User: A binder to this site on the DUF5348 domain-containing protein from Paenibacillus has to cover hydrophobic side chains on a set of strands while accommodating the lysines and glutamates beside them. How does a 93-residue helical minibinder handle that mixture?

The target sequence: MGYGMKMFHKHHKESFISTLSYKPKIGDIIEISGEWYEVLEVQMKPRVCYATYASNLDIFKLTNVYPA

The starting binder: SAEMQRLRDEAMEFVTYFGEGLLEAEPGERREVAREKMAEAVETSDDPRLARHVRETVDRILDEVDLAGATPLELRRIRRDAYQSIRAGLEAD

Here is the predicted structure of the unmutated complex.
Amino acid sequence: MGYGMKMFHKHHKESFISTLSYKPKIGDIIEISGEWYEVLEVQMKPRVCYATYASNLDIFKLTNVYPA
Amino acid sequence: SAEMQRLRDEAMEFVTYFGEGLLEAEPGERREVAREKMAEAVETSDDPRLARHVRETVDRILDEVDLAGATPLELRRIRRDAYQSIRAGLEAD
């Protein structure tokens, strides 16, 4: 039972994966294919989180960084 | 509902666009950039509920936050709080 992640990037682009094996939390930074996304919302029904692009942040100052 | 999911998607698109604009701008230009991003979103939105909550949220940020002095991490928090404000407003409607 997994969590989907809807990822929002500049240029009005979005993508979706269905690969999280855990429930993410708001504020988590999750790496997908070399890019980082910050979770801004977690839904229960459907099981989906919404994340915004974060790779333009100074990574060494980030906490809560998780692999996908 | 499908309508609420669409509005959440649009709110996510706005805060992504808004946050990137602030991070890319010179610190002294952040207030003008914030107004520009808000105005564009309000003008292009098909839904007056989204437009209203975007406007209210950005107006509050402009009144309460020192955008020019914010660090990148503070801008990240501002973006997160902006999304939560807009989402909460949409749910209250």

Model: It uses helices 1 and 4, which lie across the target's Phe8, Leu40 and Tyr50 and reach its charged Lys6, Lys10, Glu38 and Glu41. All structures and binding outcomes here are computed, and none is measured. Each design is made from, and compared with, the best so far, called the incumbent.

User: The binder's Arg80, in helix 4, rests against target Ile26 and Leu40. What does Arg80Lys do?

Model: The mutation is predicted to be tolerated, with no clear gain, so the starting design remains the incumbent. Lysine keeps Leu40 but loses Ile26, and binder Gln84 loses its hydrogen bond to the Leu40 backbone. Those contacts may contribute little.

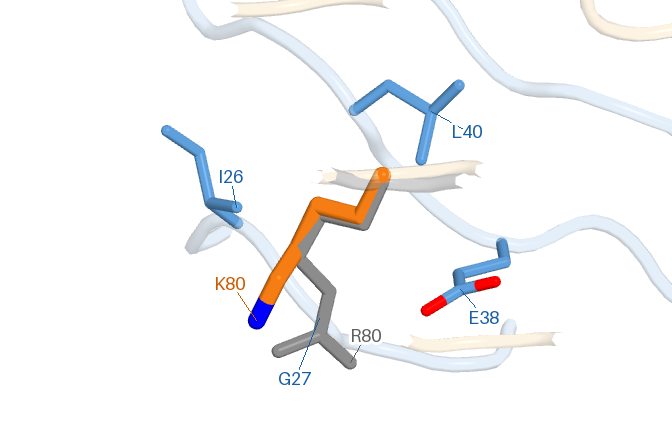
Arg80Lys near target Ile26 and Leu40, with the old side chain gray, the new one orange and target residues blue. Throughout, dashed lines are the polar contacts of just the one model drawn; the description keeps to bonds found in a majority of the models.

User: In helix 1, Gln5 hydrogen-bonds to target Tyr50. How does Gln5Leu fare?

Model: Predicted binding is about the same, and Gln5 stays. Leucine only grazes target Gln43 and Tyr50, which suggests that the hydrogen bond is dispensable.

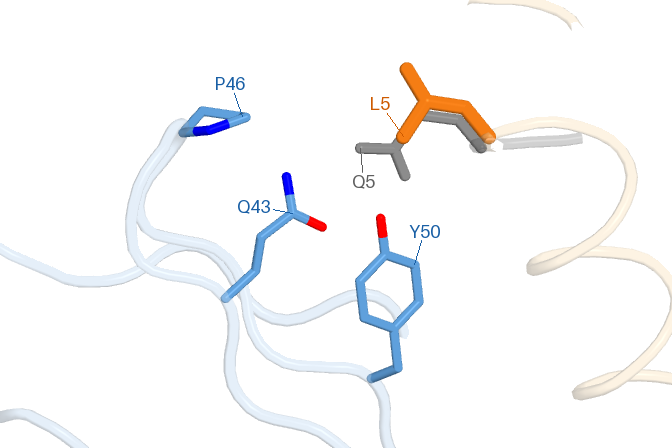
Gln5Leu beside target Gln43 and Tyr50.

User: Val15, also in helix 1, just brushes target Leu40. What about Val15Trp?

Model: This design is a poorer predicted binder. Tryptophan finds no lasting contact with the target, so its bulk may disturb local packing while adding nothing to the interface.

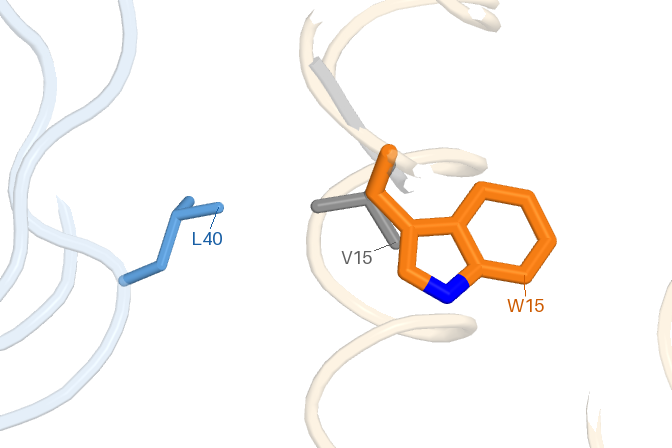
Val15Trp with target Leu40.

User: Its neighbour Thr16 sits against target Phe8 and His9 and hydrogen-bonds to Thr52. What follows from Thr16Met?

Model: It is predicted to destabilize the complex. Methionine retains Phe8 and His9 and reaches target Lys10, but the bond to Thr52 is gone. A small side chain bearing a hydroxyl seems to suit this spot better than a longer, nonpolar one.

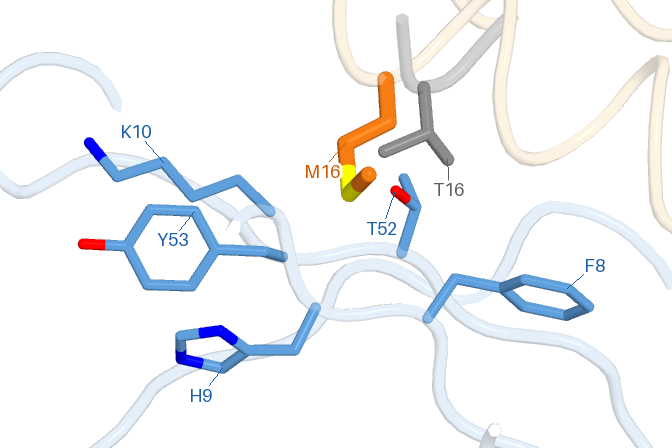
Thr16Met among target Phe8, His9, Lys10 and Thr52.

User: Arg79 in helix 4 forms a salt bridge with target Glu38, lies against Thr52 and hydrogen-bonds to the Tyr53 backbone. What happens with Arg79Trp?

Model: The mutation is predicted to be severely damaging. The binder can no longer be placed reliably, so its new contacts are unknown. A likely cause is that a neutral indole cannot replace arginine's charge pairing.

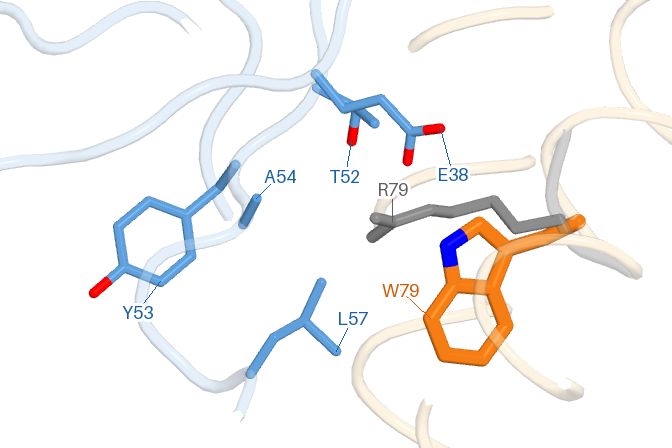
Arg79Trp laid onto the incumbent's pose, near target Glu38, Thr52 and Tyr53.

User: One turn along, binder Tyr83 contacts target Leu40 and Glu41, with a hydrogen bond to the latter. How does Tyr83His compare?

Model: It is predicted to stabilize the complex, and this design becomes the incumbent. Histidine touches both residues without that hydrogen bond, while binder Arg76 gains contact with target Ile59. A smaller polar ring may let helix 4 settle more comfortably where hydrophobic and acidic surfaces meet.

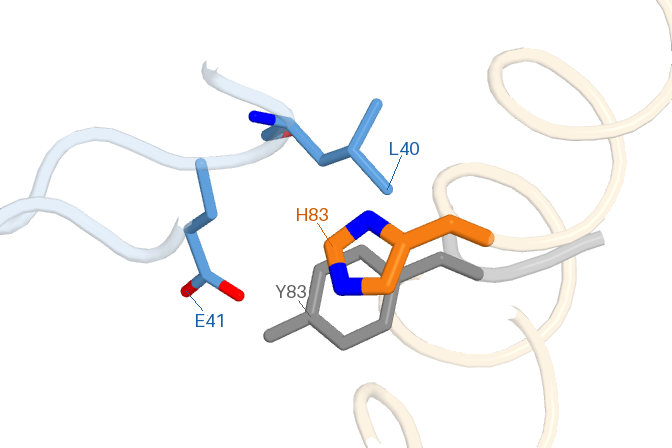
Tyr83His beside target Leu40 and Glu41.

User: With His83 now against target Leu40 and Glu41, what does His83Met do?

Model: The result is a poorer predicted binder, so histidine stays. Methionine contacts only Leu40. Binder Arg76 also loses target Ile59, and binder Glu20 loses a hydrogen bond to the backbone of target Lys10. A flexible, nonpolar chain probably matches the Glu41 side of this spot less well.

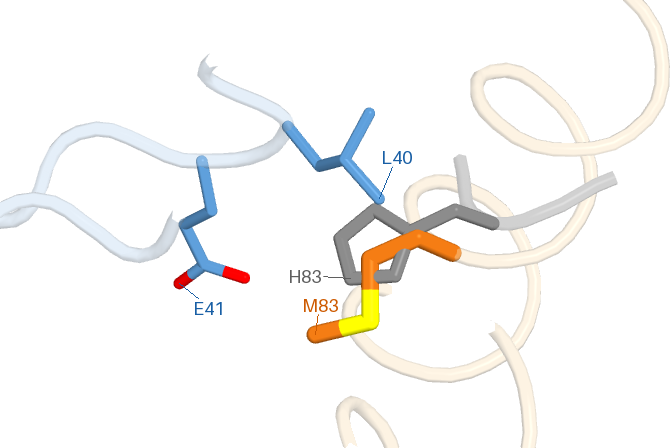
His83Met beside target Leu40 and Glu41.

User: Tyr17 in helix 1 makes only glancing contact with target Lys10. What about Tyr17Phe?

Model: Removing the hydroxyl is predicted to be tolerated, and the incumbent is unchanged. Phenylalanine has no persistent target contact, so the hydroxyl apparently adds little.

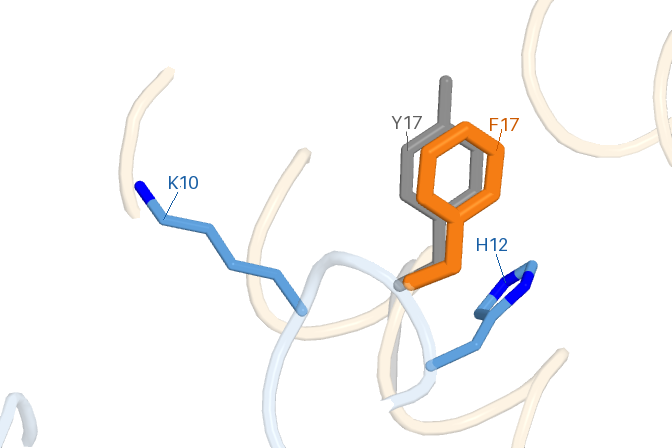
Tyr17Phe near target Lys10 and His12.

User: Met38, in binder helix 2, has no consistent contact with the target. What is the effect of Met38Ala?

Model: It is predicted to be roughly neutral and is not carried forward. Alanine stays clear of the target too. Binder Arg76 loses target Ile59, which suggests that this contact alone is not decisive.

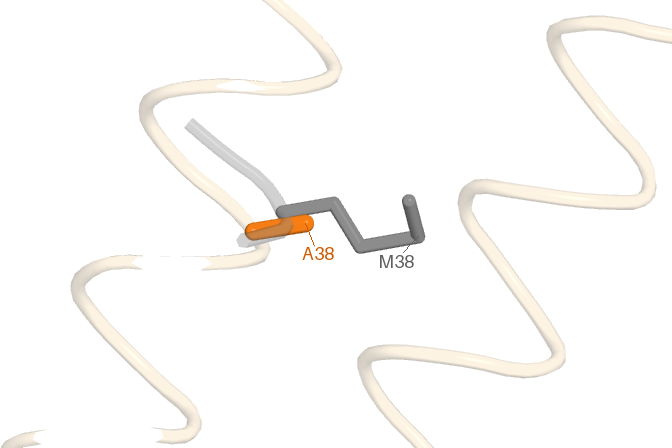
Met38Ala, with no target residue close enough to draw.

User: Arg76 itself, in helix 4, has a salt bridge to target Glu38, touches Ile59 and hydrogen-bonds to the Gly27 backbone. How does Arg76Leu do?

Model: It is predicted to destabilize the complex greatly, and no dependable binding arrangement emerges. Leucine's side chain can supply neither the salt bridge nor the hydrogen bond, which plausibly accounts for the loss.

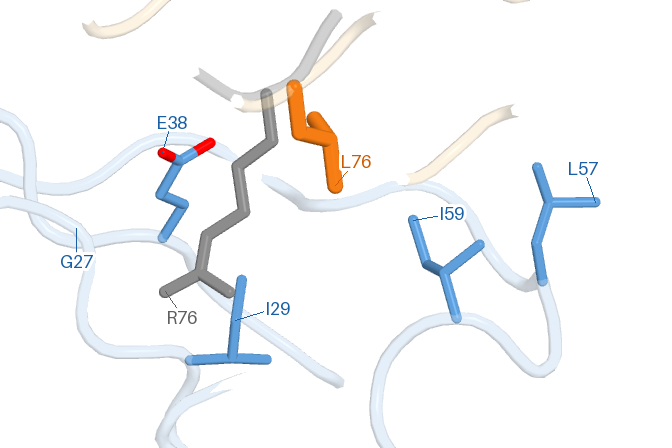
Arg76Leu with target Gly27, Glu38 and Ile59.

User: Met12 in helix 1 nestles among target Phe8, Leu40, Tyr50, Ala51 and Thr52. What comes of Met12Leu?

Model: This is a far poorer predicted binder, whose position on the target is uncertain. Both side chains are hydrophobic, so shape is the likely issue. Unbranched methionine may bend into a space that the shorter, branched leucine cannot fill.

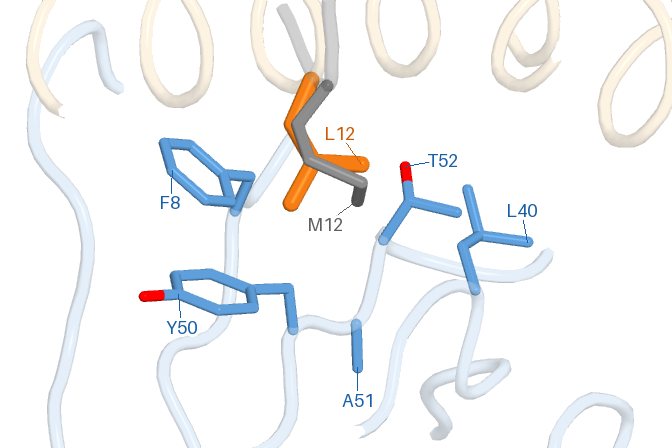
Met12Leu among target Phe8, Leu40, Tyr50 and Thr52.

User: In the incumbent, binder Arg79 pairs with target Glu38 and leans on Thr52. What does Arg79Tyr give?

Model: Tyrosine is predicted to be highly damaging. It keeps Thr52 but loses the salt bridge, and binder Arg76 slips off target Ile59. Together with the tryptophan result, this points to a need for positive charge here, though poor fit of the rings could also contribute.

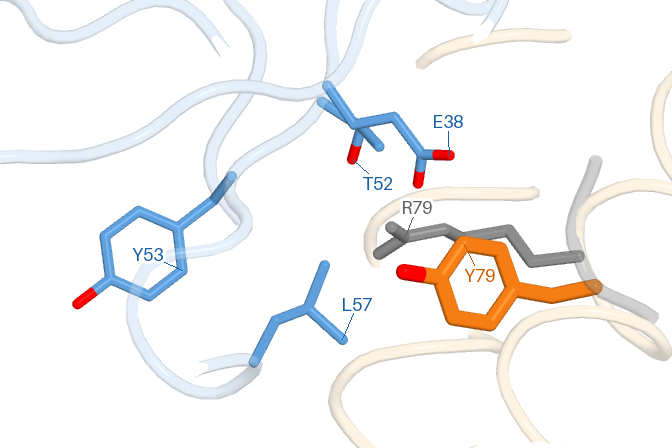
Arg79Tyr near target Glu38 and Thr52.

User: Asp9 in helix 1 forms a salt bridge with target Lys6, touches Phe8 and lies near the like-charged Glu14. What about Asp9Gln?

Model: The mutation is predicted to be damaging. Glutamine keeps Phe8 and hydrogen-bonds to Glu14, but gives up the salt bridge. Attraction to Lys6 appears to be worth more than relief of the repulsion.

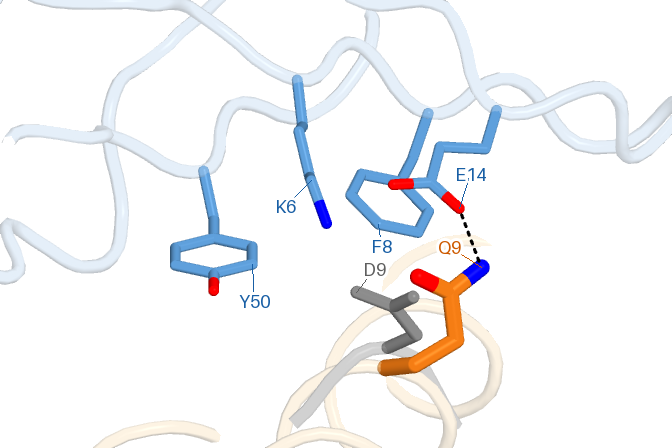
Asp9Gln with target Lys6, Phe8 and Glu14.

User: Binder Tyr17 still only skims target Lys10. How does Tyr17Leu fare?

Model: It is predicted to be advantageous, and the new incumbent carries Leu17 along with His83. Leucine packs against Lys10, probably along the nonpolar stretch of that side chain. Since phenylalanine brings no gain, the benefit seems to come from aliphatic shape more than from loss of the hydroxyl.

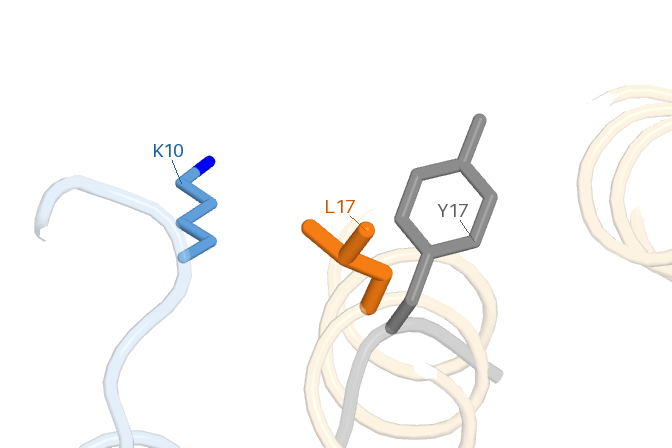
Tyr17Leu beside target Lys10.

User: Arg8 in helix 1 makes a salt bridge with target Glu41 and rests on Tyr50. What happens with Arg8Leu?

Model: The complex is predicted to be strongly destabilized, with no trustworthy placement of the binder. Leucine lacks both arginine's charge and its reach, and either loss could be responsible.

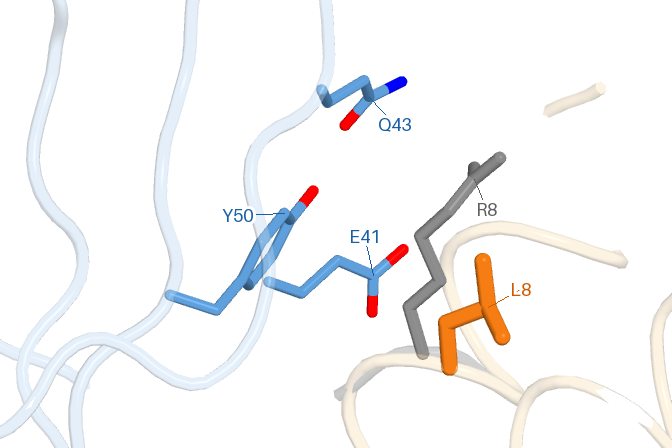
Arg8Leu laid onto the incumbent's pose, near target Glu41 and Tyr50.

User: And Arg8Met, replacing the same partner of target Glu41 and Tyr50?

Model: It too gives a much poorer predicted binder. Methionine touches both residues, and binder His83 gains a hydrogen bond to the backbone of target Leu40, yet the salt bridge is missing. Because packing survives, charge is probably what both replacements most lack.

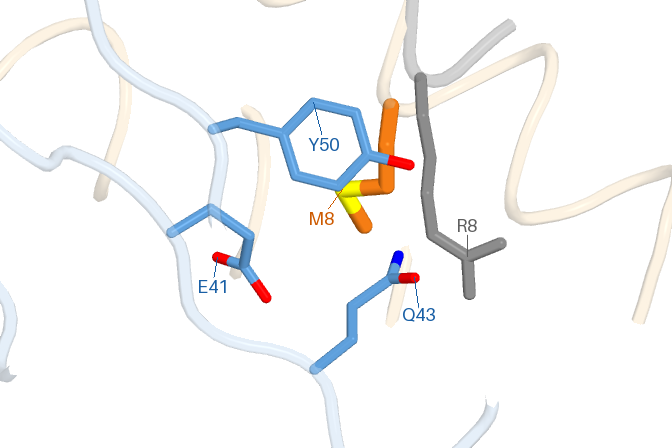
Arg8Met near target Glu41 and Tyr50.

User: Binder Val15 has its faint contact with target Leu40. What does Val15Tyr do?

Model: It is predicted to be very damaging, and the bound arrangement is too uncertain for contacts to explain why. As with tryptophan, a large ring may crowd this position, although size alone cannot explain tyrosine's greater cost.

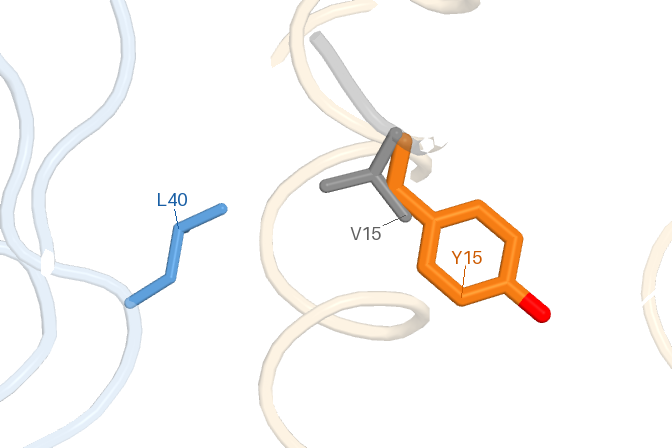
Val15Tyr laid onto the incumbent's pose, with target Leu40.

User: Which design is best overall?

Model: The incumbent carrying Tyr17Leu and Tyr83His is a far better predicted binder than the start, and its interface is modelled with confidence.

Its sequence: SAEMQRLRDEAMEFVTLFGEGLLEAEPGERREVAREKMAEAVETSDDPRLARHVRETVDRILDEVDLAGATPLELRRIRRDAHQSIRAGLEAD

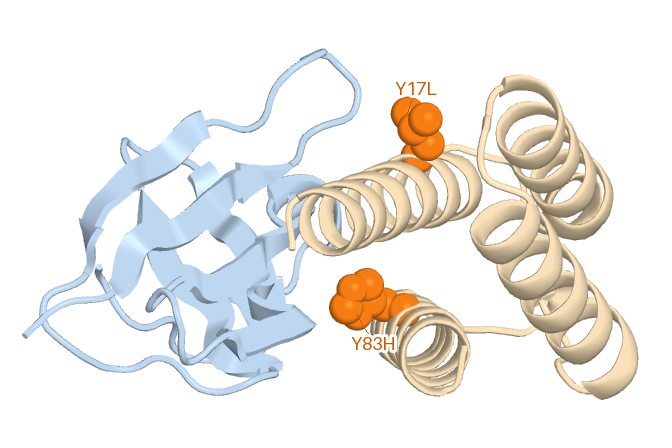
The final complex, with the target pale blue, the binder pale orange and the Tyr17Leu and Tyr83His side chains as orange spheres.

User: What does this target want from a binder?

Model: The predictions favor a closely fitted hydrophobic centre surrounded by complementary charges. At the centre, binder Met12 fits among target Phe8, Leu40 and Tyr50, with binder Thr16 offering a hydroxyl to target Thr52. Around them, the favored pairs are binder Arg76 and Arg79 with target Glu38, binder Arg8 with target Glu41, and binder Asp9 with target Lys6. The predicted gains come from a compact polar ring at binder position 83 and an aliphatic side chain at position 17, against target Lys10.

Binder positions 5, 38 and 80 accept the replacements tried. The predictions argue against trading those salt bridges for neutral contacts, replacing Thr16 with a long nonpolar chain, putting large aromatic rings at binder position 15, or assuming that leucine can stand in for the central methionine.